# Side-chain changes in a nanobody against a carbonic anhydrase

This site on a carbonic anhydrase from the Microgenomates group poses a problem of mixed chemistry. Its helices and adjoining loops place hydrophobic side chains among lysines and carboxylates, and a binder must balance the benefit of covering nonpolar surface against the cost of taking water away from charges.

Target sequence: MSSSSDTFFTSVGCIDGRVQKPIADFGWKKFGAKYPDTITEAGLVGLFSKDHPDKYLIDSLANKIKISLEKHKSKNIVVSGHEDCAGNPVSEEIHKKDIRKTSDLMSLIFPKVSVFPVYIKKINGEWIVEEL

Starting nanobody (VHH): QVQLQESGGGLVQAGGSLRLSCTTSGFTSDYFRYSWFRQAPGEEREFVGAIFTLVGYIDYADSVKGRFTISRDNAKNTFYLQMNSLKTEDTAVYYCAAREIVDLARLIVKKYWGQGTQVTVSS

Co-folded model of the target and the binder:
């Protein structure tokens, strides 16, 4: 039997292209997972800070995560936000709160998977992942 | 008032099947996670399985995978635990439980428990 089976983690975060490779590298280093199932919305973690979160968006996100867990056997969800995010233009501290709140919601919906909140910021020209 | 009521428990021989029902009412939001737990005498409550109703995500404890199935009937406000290939170690009081996200923006969650229904599996 081939040993080169595909291995996945679930990435939930912003559409911003600058942070996608750093997230993929994080998942590879932390979980040994070759591929991120990448699920995005612009300023994703800020969506749950609104007074009236969009139910359709939550349904869409939850269904995509379900596919990643069930079809790809992902056991880990990385929830990310990043500095210089047009879709969630808030301070680093507020952004980290948004990330933790989104992570808490994911844990409520999917309690048997591991959820990892991360913040990504640019340090010396590189986008660096900070685990929260 | 939120209410959960289990039914369908009883005595069954090993290898047999039983279906538990949990009838629900009184929820104020669409964001529910329905769960089954069980408790044998002298043990802590053990997770059996759950469904998040919004997307139908279903999760099972390893000890029951392949033997137990969770389903729901939205029209009857009822969710089910179909138990097949029962073993004597499945003997327990079975509880349905729910978590309701009553305020998504503030992540306010309420938990509810049913009264339990006895399942006894004889050899």
């Amino acid at each position: 039997m081939s040993s080169s089976s595909d291995t996945f983690f679930t990435s939930v975060g912003c559409i911003d292209g600058r942070v996608q490779k750093p997230i993929a590298d994080f998942g590879w280093k932390k979980f040994g997972a070759k591929y991120p199932d990448t699920i995005t919305e612009a300023g994703l973690v800020g969506l749950f800070s609104k007074d009236h979160p969009d139910k359709y968006l939550i349904d869409s996100l939850a269904n995509k995560i379900k596919i990643s867990l069930e079809k790809h056997k992902s056991k880990n969800i990385v929830v990310s936000g990043h500095e210089d995010c047009a879709g969630n233009p808030v301070s680093e501290e507020i952004h980290k709160k948004d990330i933790r709140k989104t992570s808490d919601l994911m844990s409520l919906i999917f309690p048997k998977v591991s959820v990892f909140p991360v913040y990504i910021k640019k340090i010396n020209g590189e986008w660096i992942v900070e685990e929260l | 008032q939120v209410q959960l009521q289990e039914s369908g428990g009883g005595l069954v021989q090993a290898g047999g099947s039983l279906r538990l029902s949990c009838t629900t009412s009184g929820f104020t939001s669409d964001y529910f996670r329905y769960s089954w737990f069980r408790q044998a005498p002298g043990e802590e409550r053990e997770f059996v399985g759950a469904i998040f109703t919004l997307v139908g995500y279903i999760d099972y404890a390893d000890s029951v995978k392949g033997r137990f199935t969770i389903s729901r009937d939205n029209a009857k406000n009822t969710f089910y635990l179909q138990m097949n290939s029962l073993k004597t170690e499945d003997t327990a009081v079975y509880y349905c439980a729910a978590r309701e996200i009553v305020d998504l923006a503030r992540l306010i969650v309420k938990k509810y428990w049913g009264q339990g229904t006895q399942v006894t599996v004889s050899s």

All structures and outcomes described here are computed predictions, untested by experiment. Residues are numbered sequentially along each chain, not by an antibody scheme. Each mutant is made from and compared with the parent sequence, the best design up to that point.

## L to S at position 54

The S54 mutant is predicted to associate far more readily than the starting nanobody and becomes the parent sequence. In CDR2, leucine rests against target D59, whereas serine hydrogen-bonds to it. Binder Y31 also gains hydrogen bonds to target D59 and the K55 backbone. A small hydroxyl probably suits the carboxylate better than a bulky hydrocarbon does.

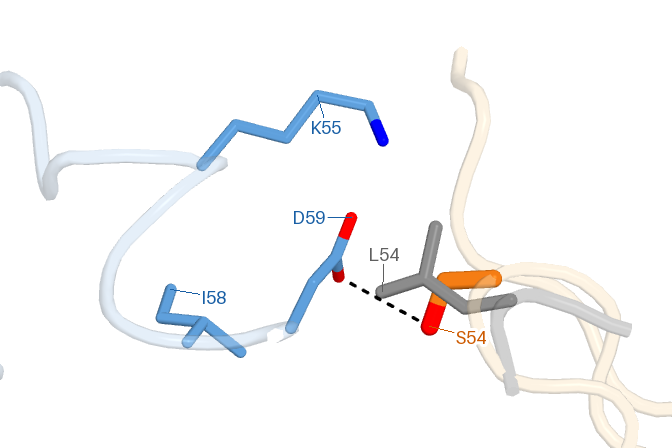
L to S at position 54, with the old side chain gray, the new one orange, and target K55, I58 and D59 blue. These views use one predicted model apiece and draw its polar contacts as dashes; the text follows the consensus of the predictions, so the two can differ.

## S to N at position 29 and V to I at position 55

Together these changes seem to enhance predicted affinity, and both are kept. Position 29 in CDR1 makes no lasting target contact in either form. In CDR2, isoleucine retains valine's contacts with target A62, N63 and K66 and also reaches D59 and F110. Binder R99 gains a hydrogen bond to the target L108 backbone. Wider nonpolar coverage may help, although neither change is isolated.

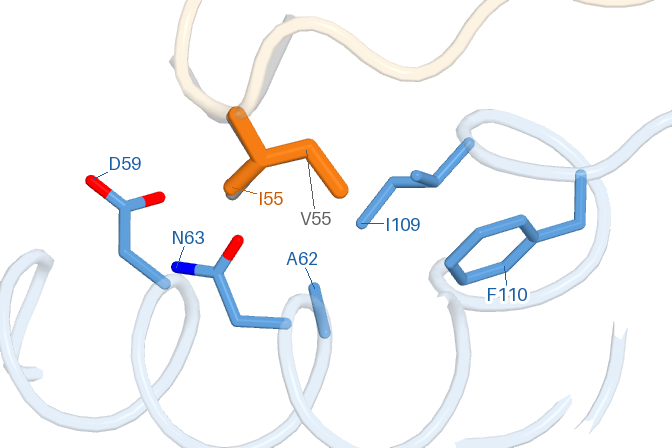
V to I at position 55, among target D59, A62, N63, I109 and F110.

## S to N at position 54 and Y to S at position 57

This form of the binder is modelled to grip far less tightly and is dropped. In the parent's CDR2, S54 hydrogen-bonds to target D59, and Y57 lies across target K66, L69, E70 and F110. The mutant cannot be placed reliably on the target, so its contacts are unknown. Losing the ring is a plausible cause, but asparagine may contribute.

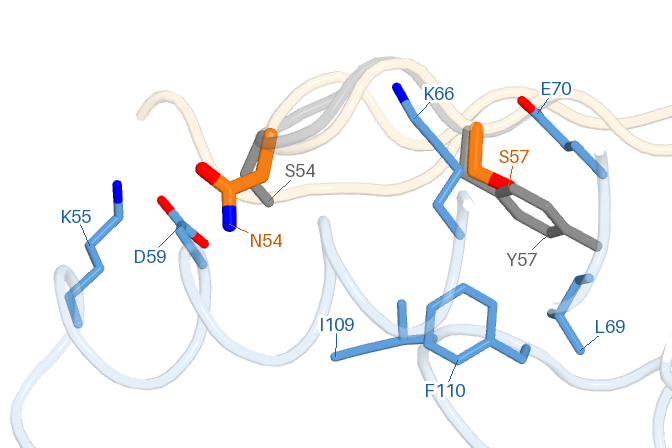
S to N at position 54 and Y to S at position 57, overlaid on the parent's pose near target D59, K66, L69 and F110.

## R to S at position 99 and A to R at position 105

This CDR3 mutant is expected to associate less readily, so the parent stands. Serine loses arginine's hydrogen bond to the target L108 backbone. Binder R105 forms a salt bridge with target D51 but gives up alanine's contact with target P53 and its backbone hydrogen bond to target K101. The new charge pair apparently cannot repay the combined losses.

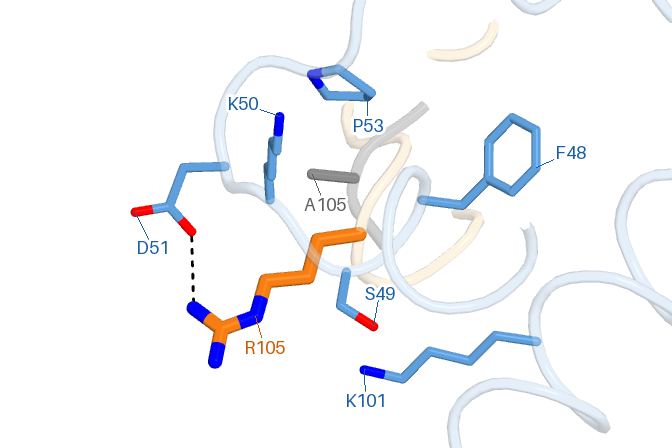
A to R at position 105, near target D51, P53 and K101.

## Y to L at position 34

Leucine here seems to enhance computed affinity and is carried forward. Neither residue at this CDR1 position steadily touches the target, although binder Y31 and L104 gain contacts with target K55. The effect is presumably indirect, perhaps through the seating of the loop.

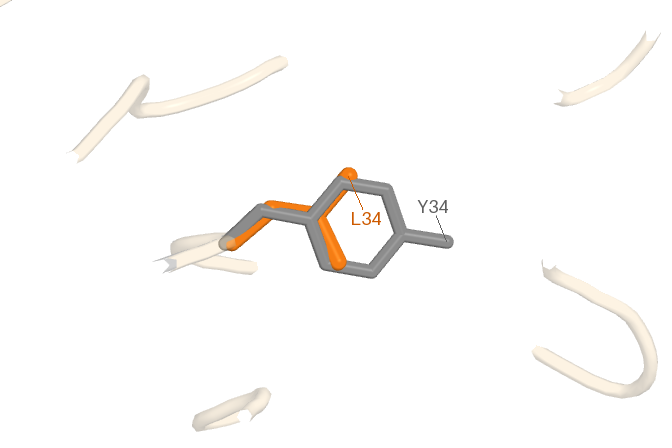
Y to L at position 34, with no target residue close enough to draw.

## Y to T at position 57

The T57 form is predicted to grip far less tightly and is discarded. Threonine still meets target K66 and F110 but loses L69 and E70, and binder K65 now lies near the like charge of target K112. This single change suggests that the reach of the tyrosine matters.

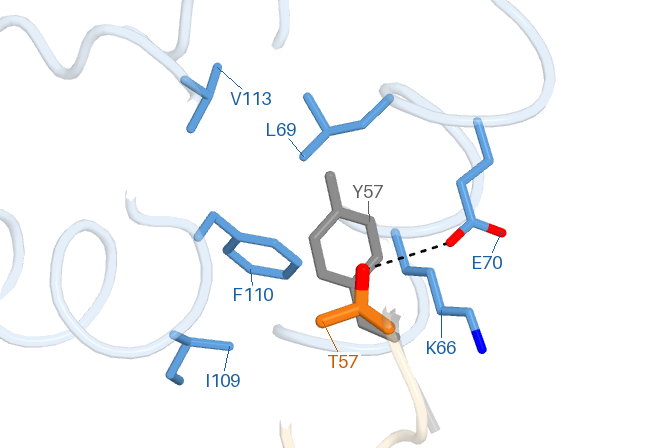
Y to T at position 57, beside target K66, L69, E70 and F110.

## F to V at position 32

The V32 mutant is modelled to associate more readily and becomes the parent sequence. This CDR1 position has no persistent target contact before or after. Elsewhere, binder D30 gains a salt bridge to target K55, and binder L104 shifts from target K55 to P53. The smaller side chain may let the loops settle differently.

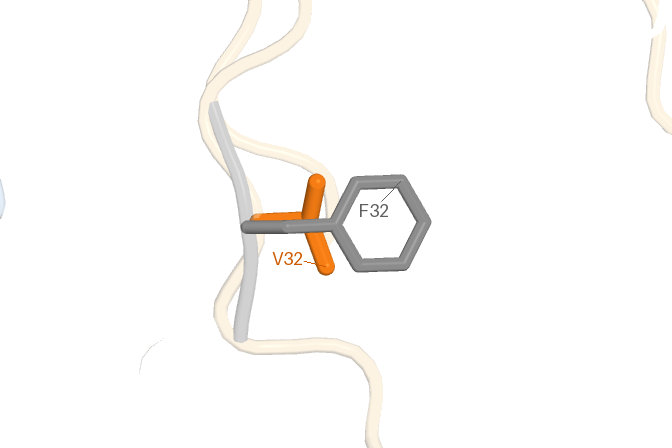
F to V at position 32, with no target residue within drawing distance.

## Y to V at position 57

Valine here seems to diminish predicted affinity greatly, and tyrosine stays. Like threonine, it keeps target K66 and F110 but loses L69 and E70, and the hydrogen bond from binder R99 also disappears. Polar and nonpolar replacements fare alike, which points to size and shape as the missing qualities.

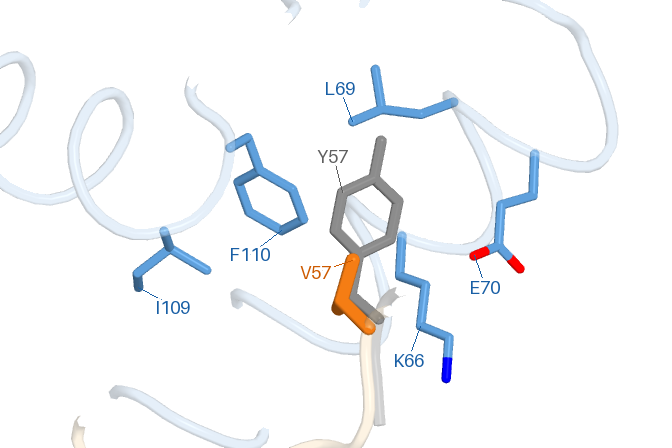
Y to V at position 57, beside target K66, L69, E70 and F110.

## R to F at position 33 and L to F at position 107

This form is expected to hold the target far less tightly and is not kept. In CDR1, F33 trades arginine's contact with target P111 for L108 and I109. In CDR3, F107 retains target K101, D104 and L105 but loses L108, as does binder R99. The rings may disturb the fit around target L108, though their separate effects are unknown.

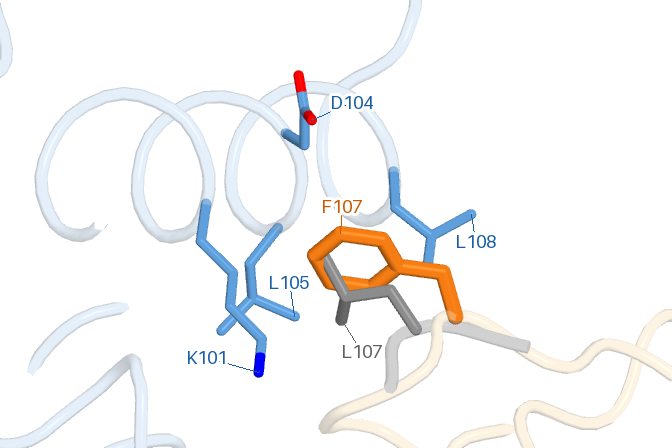
L to F at position 107, against target K101, D104, L105 and L108.

## G to D at position 56

The D56 mutant is predicted to associate about as readily as the parent sequence, which is retained. Both glycine and aspartate at this CDR2 position only graze target K66. No salt bridge forms, which may be why the opposite charge brings no benefit.

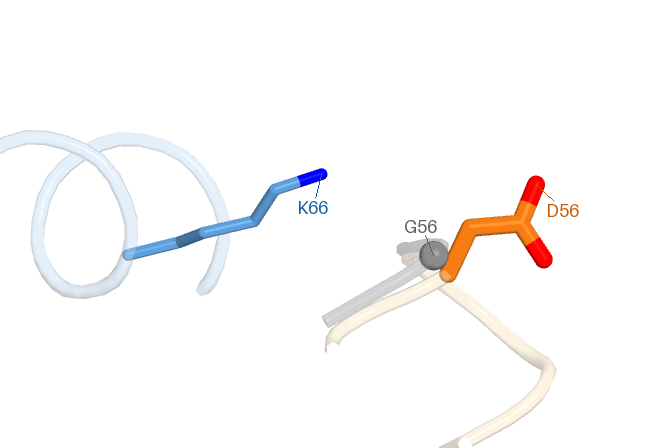
G to D at position 56, near target K66.

## A to F at position 105

Phenylalanine seems to leave computed affinity intact and is not adopted. It keeps alanine's contact with target D51 and the backbone hydrogen bond to target K101, while extending to target S49 and K50. Covering this polar loop with a ring apparently adds little.

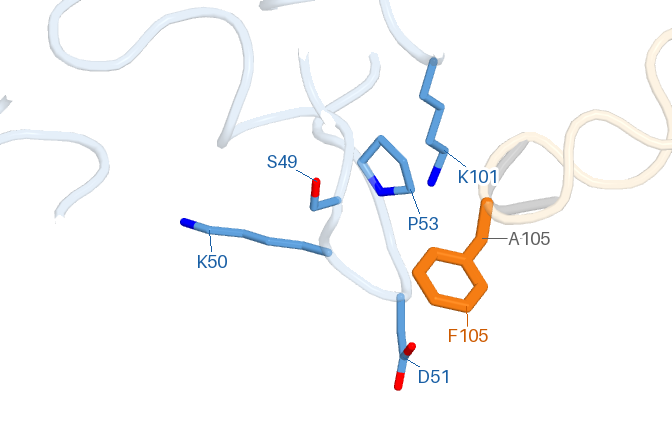
A to F at position 105, near target S49, K50, D51 and K101.

## L to V at position 104

The V104 form is modelled to grip about as tightly, and the parent is unchanged. This CDR3 residue stays against target P53 and exchanges target I58 for L105. One hydrophobic contact plausibly compensates for the other.

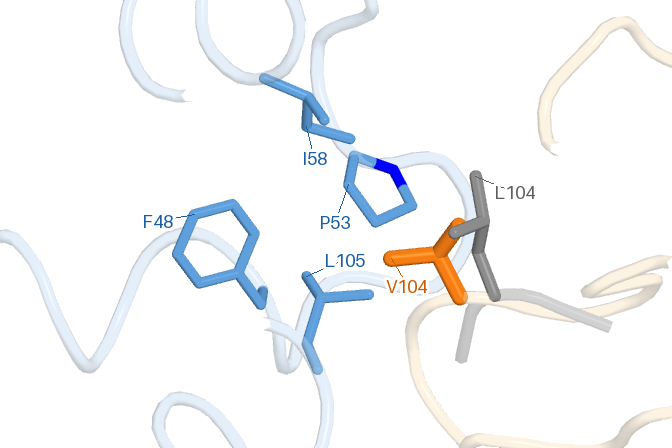
L to V at position 104, among target F48, P53, I58 and L105.

## S to P at position 54 and R to L at position 99

This mutant is expected to associate less readily and is set aside. In this parent, S54 only brushes target K55 and D59, and proline likewise makes scant contact with D59. Leucine cannot reproduce arginine's hydrogen bond to the target L108 backbone. Binder I101 and V109 also lose target L108, and binder Y31 no longer rests on target D59, so either change could be responsible.

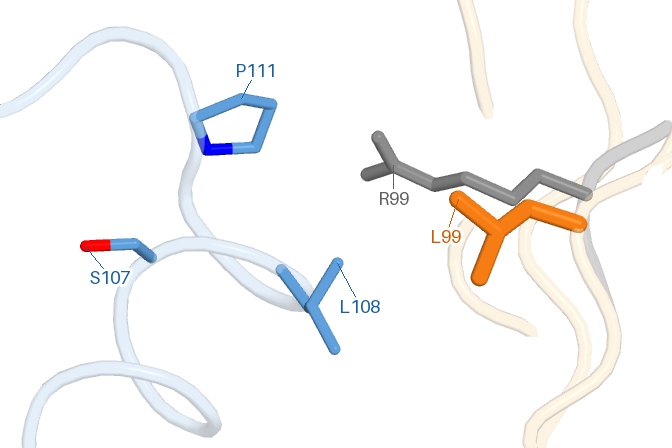
R to L at position 99, near target S107, L108 and P111.

## I to E at position 101

Glutamate seems to diminish predicted affinity sharply, so isoleucine remains. Both residues lie against target L108 from CDR3, but glutamate brings a charge to a hydrocarbon surface, probably at a cost in lost hydration. Binder V109 also loses target L108, and binder L104 loses target I58.

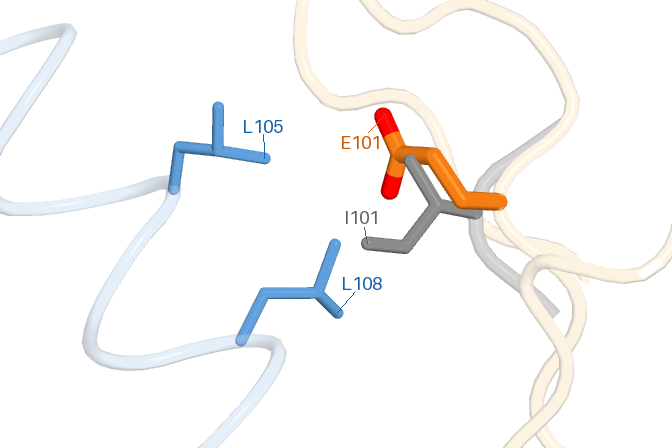
I to E at position 101, beside target L105 and L108.

## Y to N at position 31

The N31 form is computed to grip less tightly and is dropped. From CDR1, tyrosine covers target K55, I58 and D59 and hydrogen-bonds to the aspartate. Asparagine only skims target K55 and D59, seemingly too short for either role. Binder D30 also comes close to the like charge of target D59.

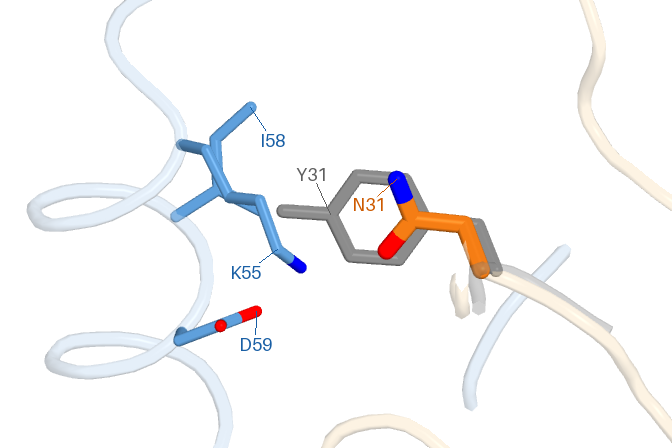
Y to N at position 31, beside target K55, I58 and D59.

## A to G at position 105

The G105 mutant is predicted to associate about as readily as the parent sequence, and alanine stays. Glycine keeps the backbone hydrogen bond to target K101 and replaces alanine's contact with target D51 by a hydrogen bond between their backbones. As with phenylalanine, the main chain appears to matter more than the side chain.

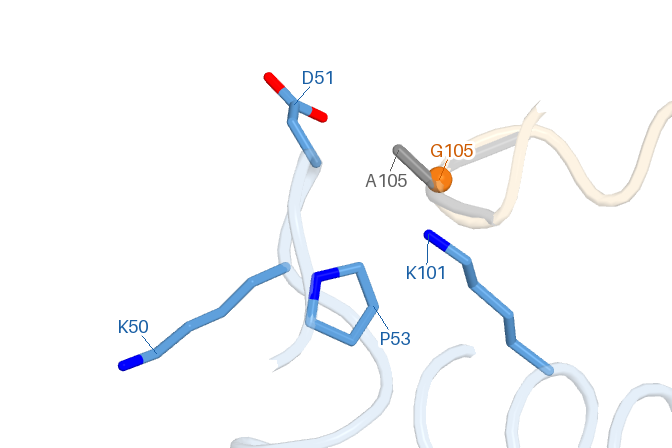
A to G at position 105, near target K50, D51, P53 and K101.

## Y to N at position 31 and R to K at position 33

These changes seem to diminish modelled affinity greatly, and neither is kept. Asparagine again forfeits tyrosine's hold on target K55, I58 and D59. Lysine leaves target P111 and hydrogen-bonds to the target L108 backbone, while binder R99 loses its own bond there. The penalty exceeds that of N31 alone, suggesting that lysine is a poor substitute for arginine, at least in this background.

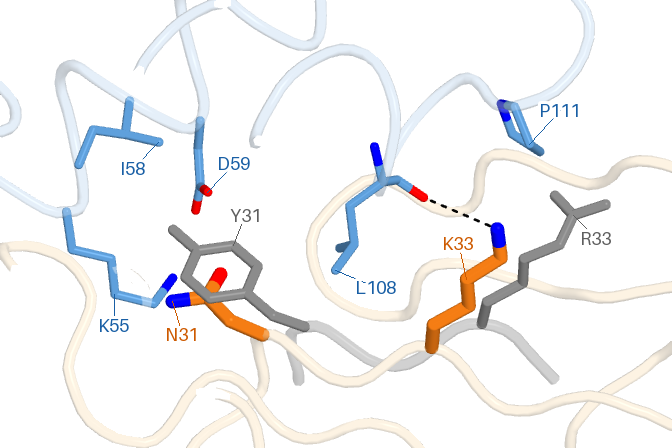
Y to N at position 31 and R to K at position 33, with target K55, I58, D59, L108 and P111.

## The final design and the target's preferences

The best design of the series carries S to N at position 29, F to V at position 32, Y to L at position 34, L to S at position 54 and V to I at position 55. It is predicted to bind far better than the start, through a confidently modelled interface.

Final sequence: QVQLQESGGGLVQAGGSLRLSCTTSGFTNDYVRLSWFRQAPGEEREFVGAIFTSIGYIDYADSVKGRFTISRDNAKNTFYLQMNSLKTEDTAVYYCAAREIVDLARLIVKKYWGQGTQVTVSS

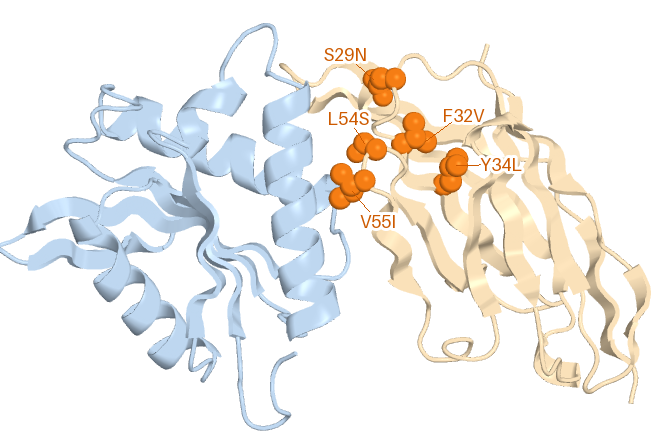
The final complex, with the target pale blue, the binder pale orange, and side chains that differ from the start as orange spheres.

The predictions favor tyrosines at binder positions 31 and 57, the first spanning target K55, I58 and D59 and the second target K66, L69, E70 and F110. Between them, serine is preferred to leucine at binder position 54, and binder I55 reaches target F110. Around target L108, they favor the binder's aliphatic I101, L107 and V109, with R99 bonding to the target backbone and R33 lying against target P111. Support for binder positions 33, 55, 99 and 107 comes from paired changes, and for 109 from contacts alone. Away from the interface, valine and leucine are preferred to the original aromatics at binder positions 32 and 34.

Binder positions 56, 104 and 105 tolerate the single changes examined without gaining from them. The predictions disfavor shortening either interface tyrosine, placing a carboxylate against target L108, and trading the arginines' contacts for new ones elsewhere.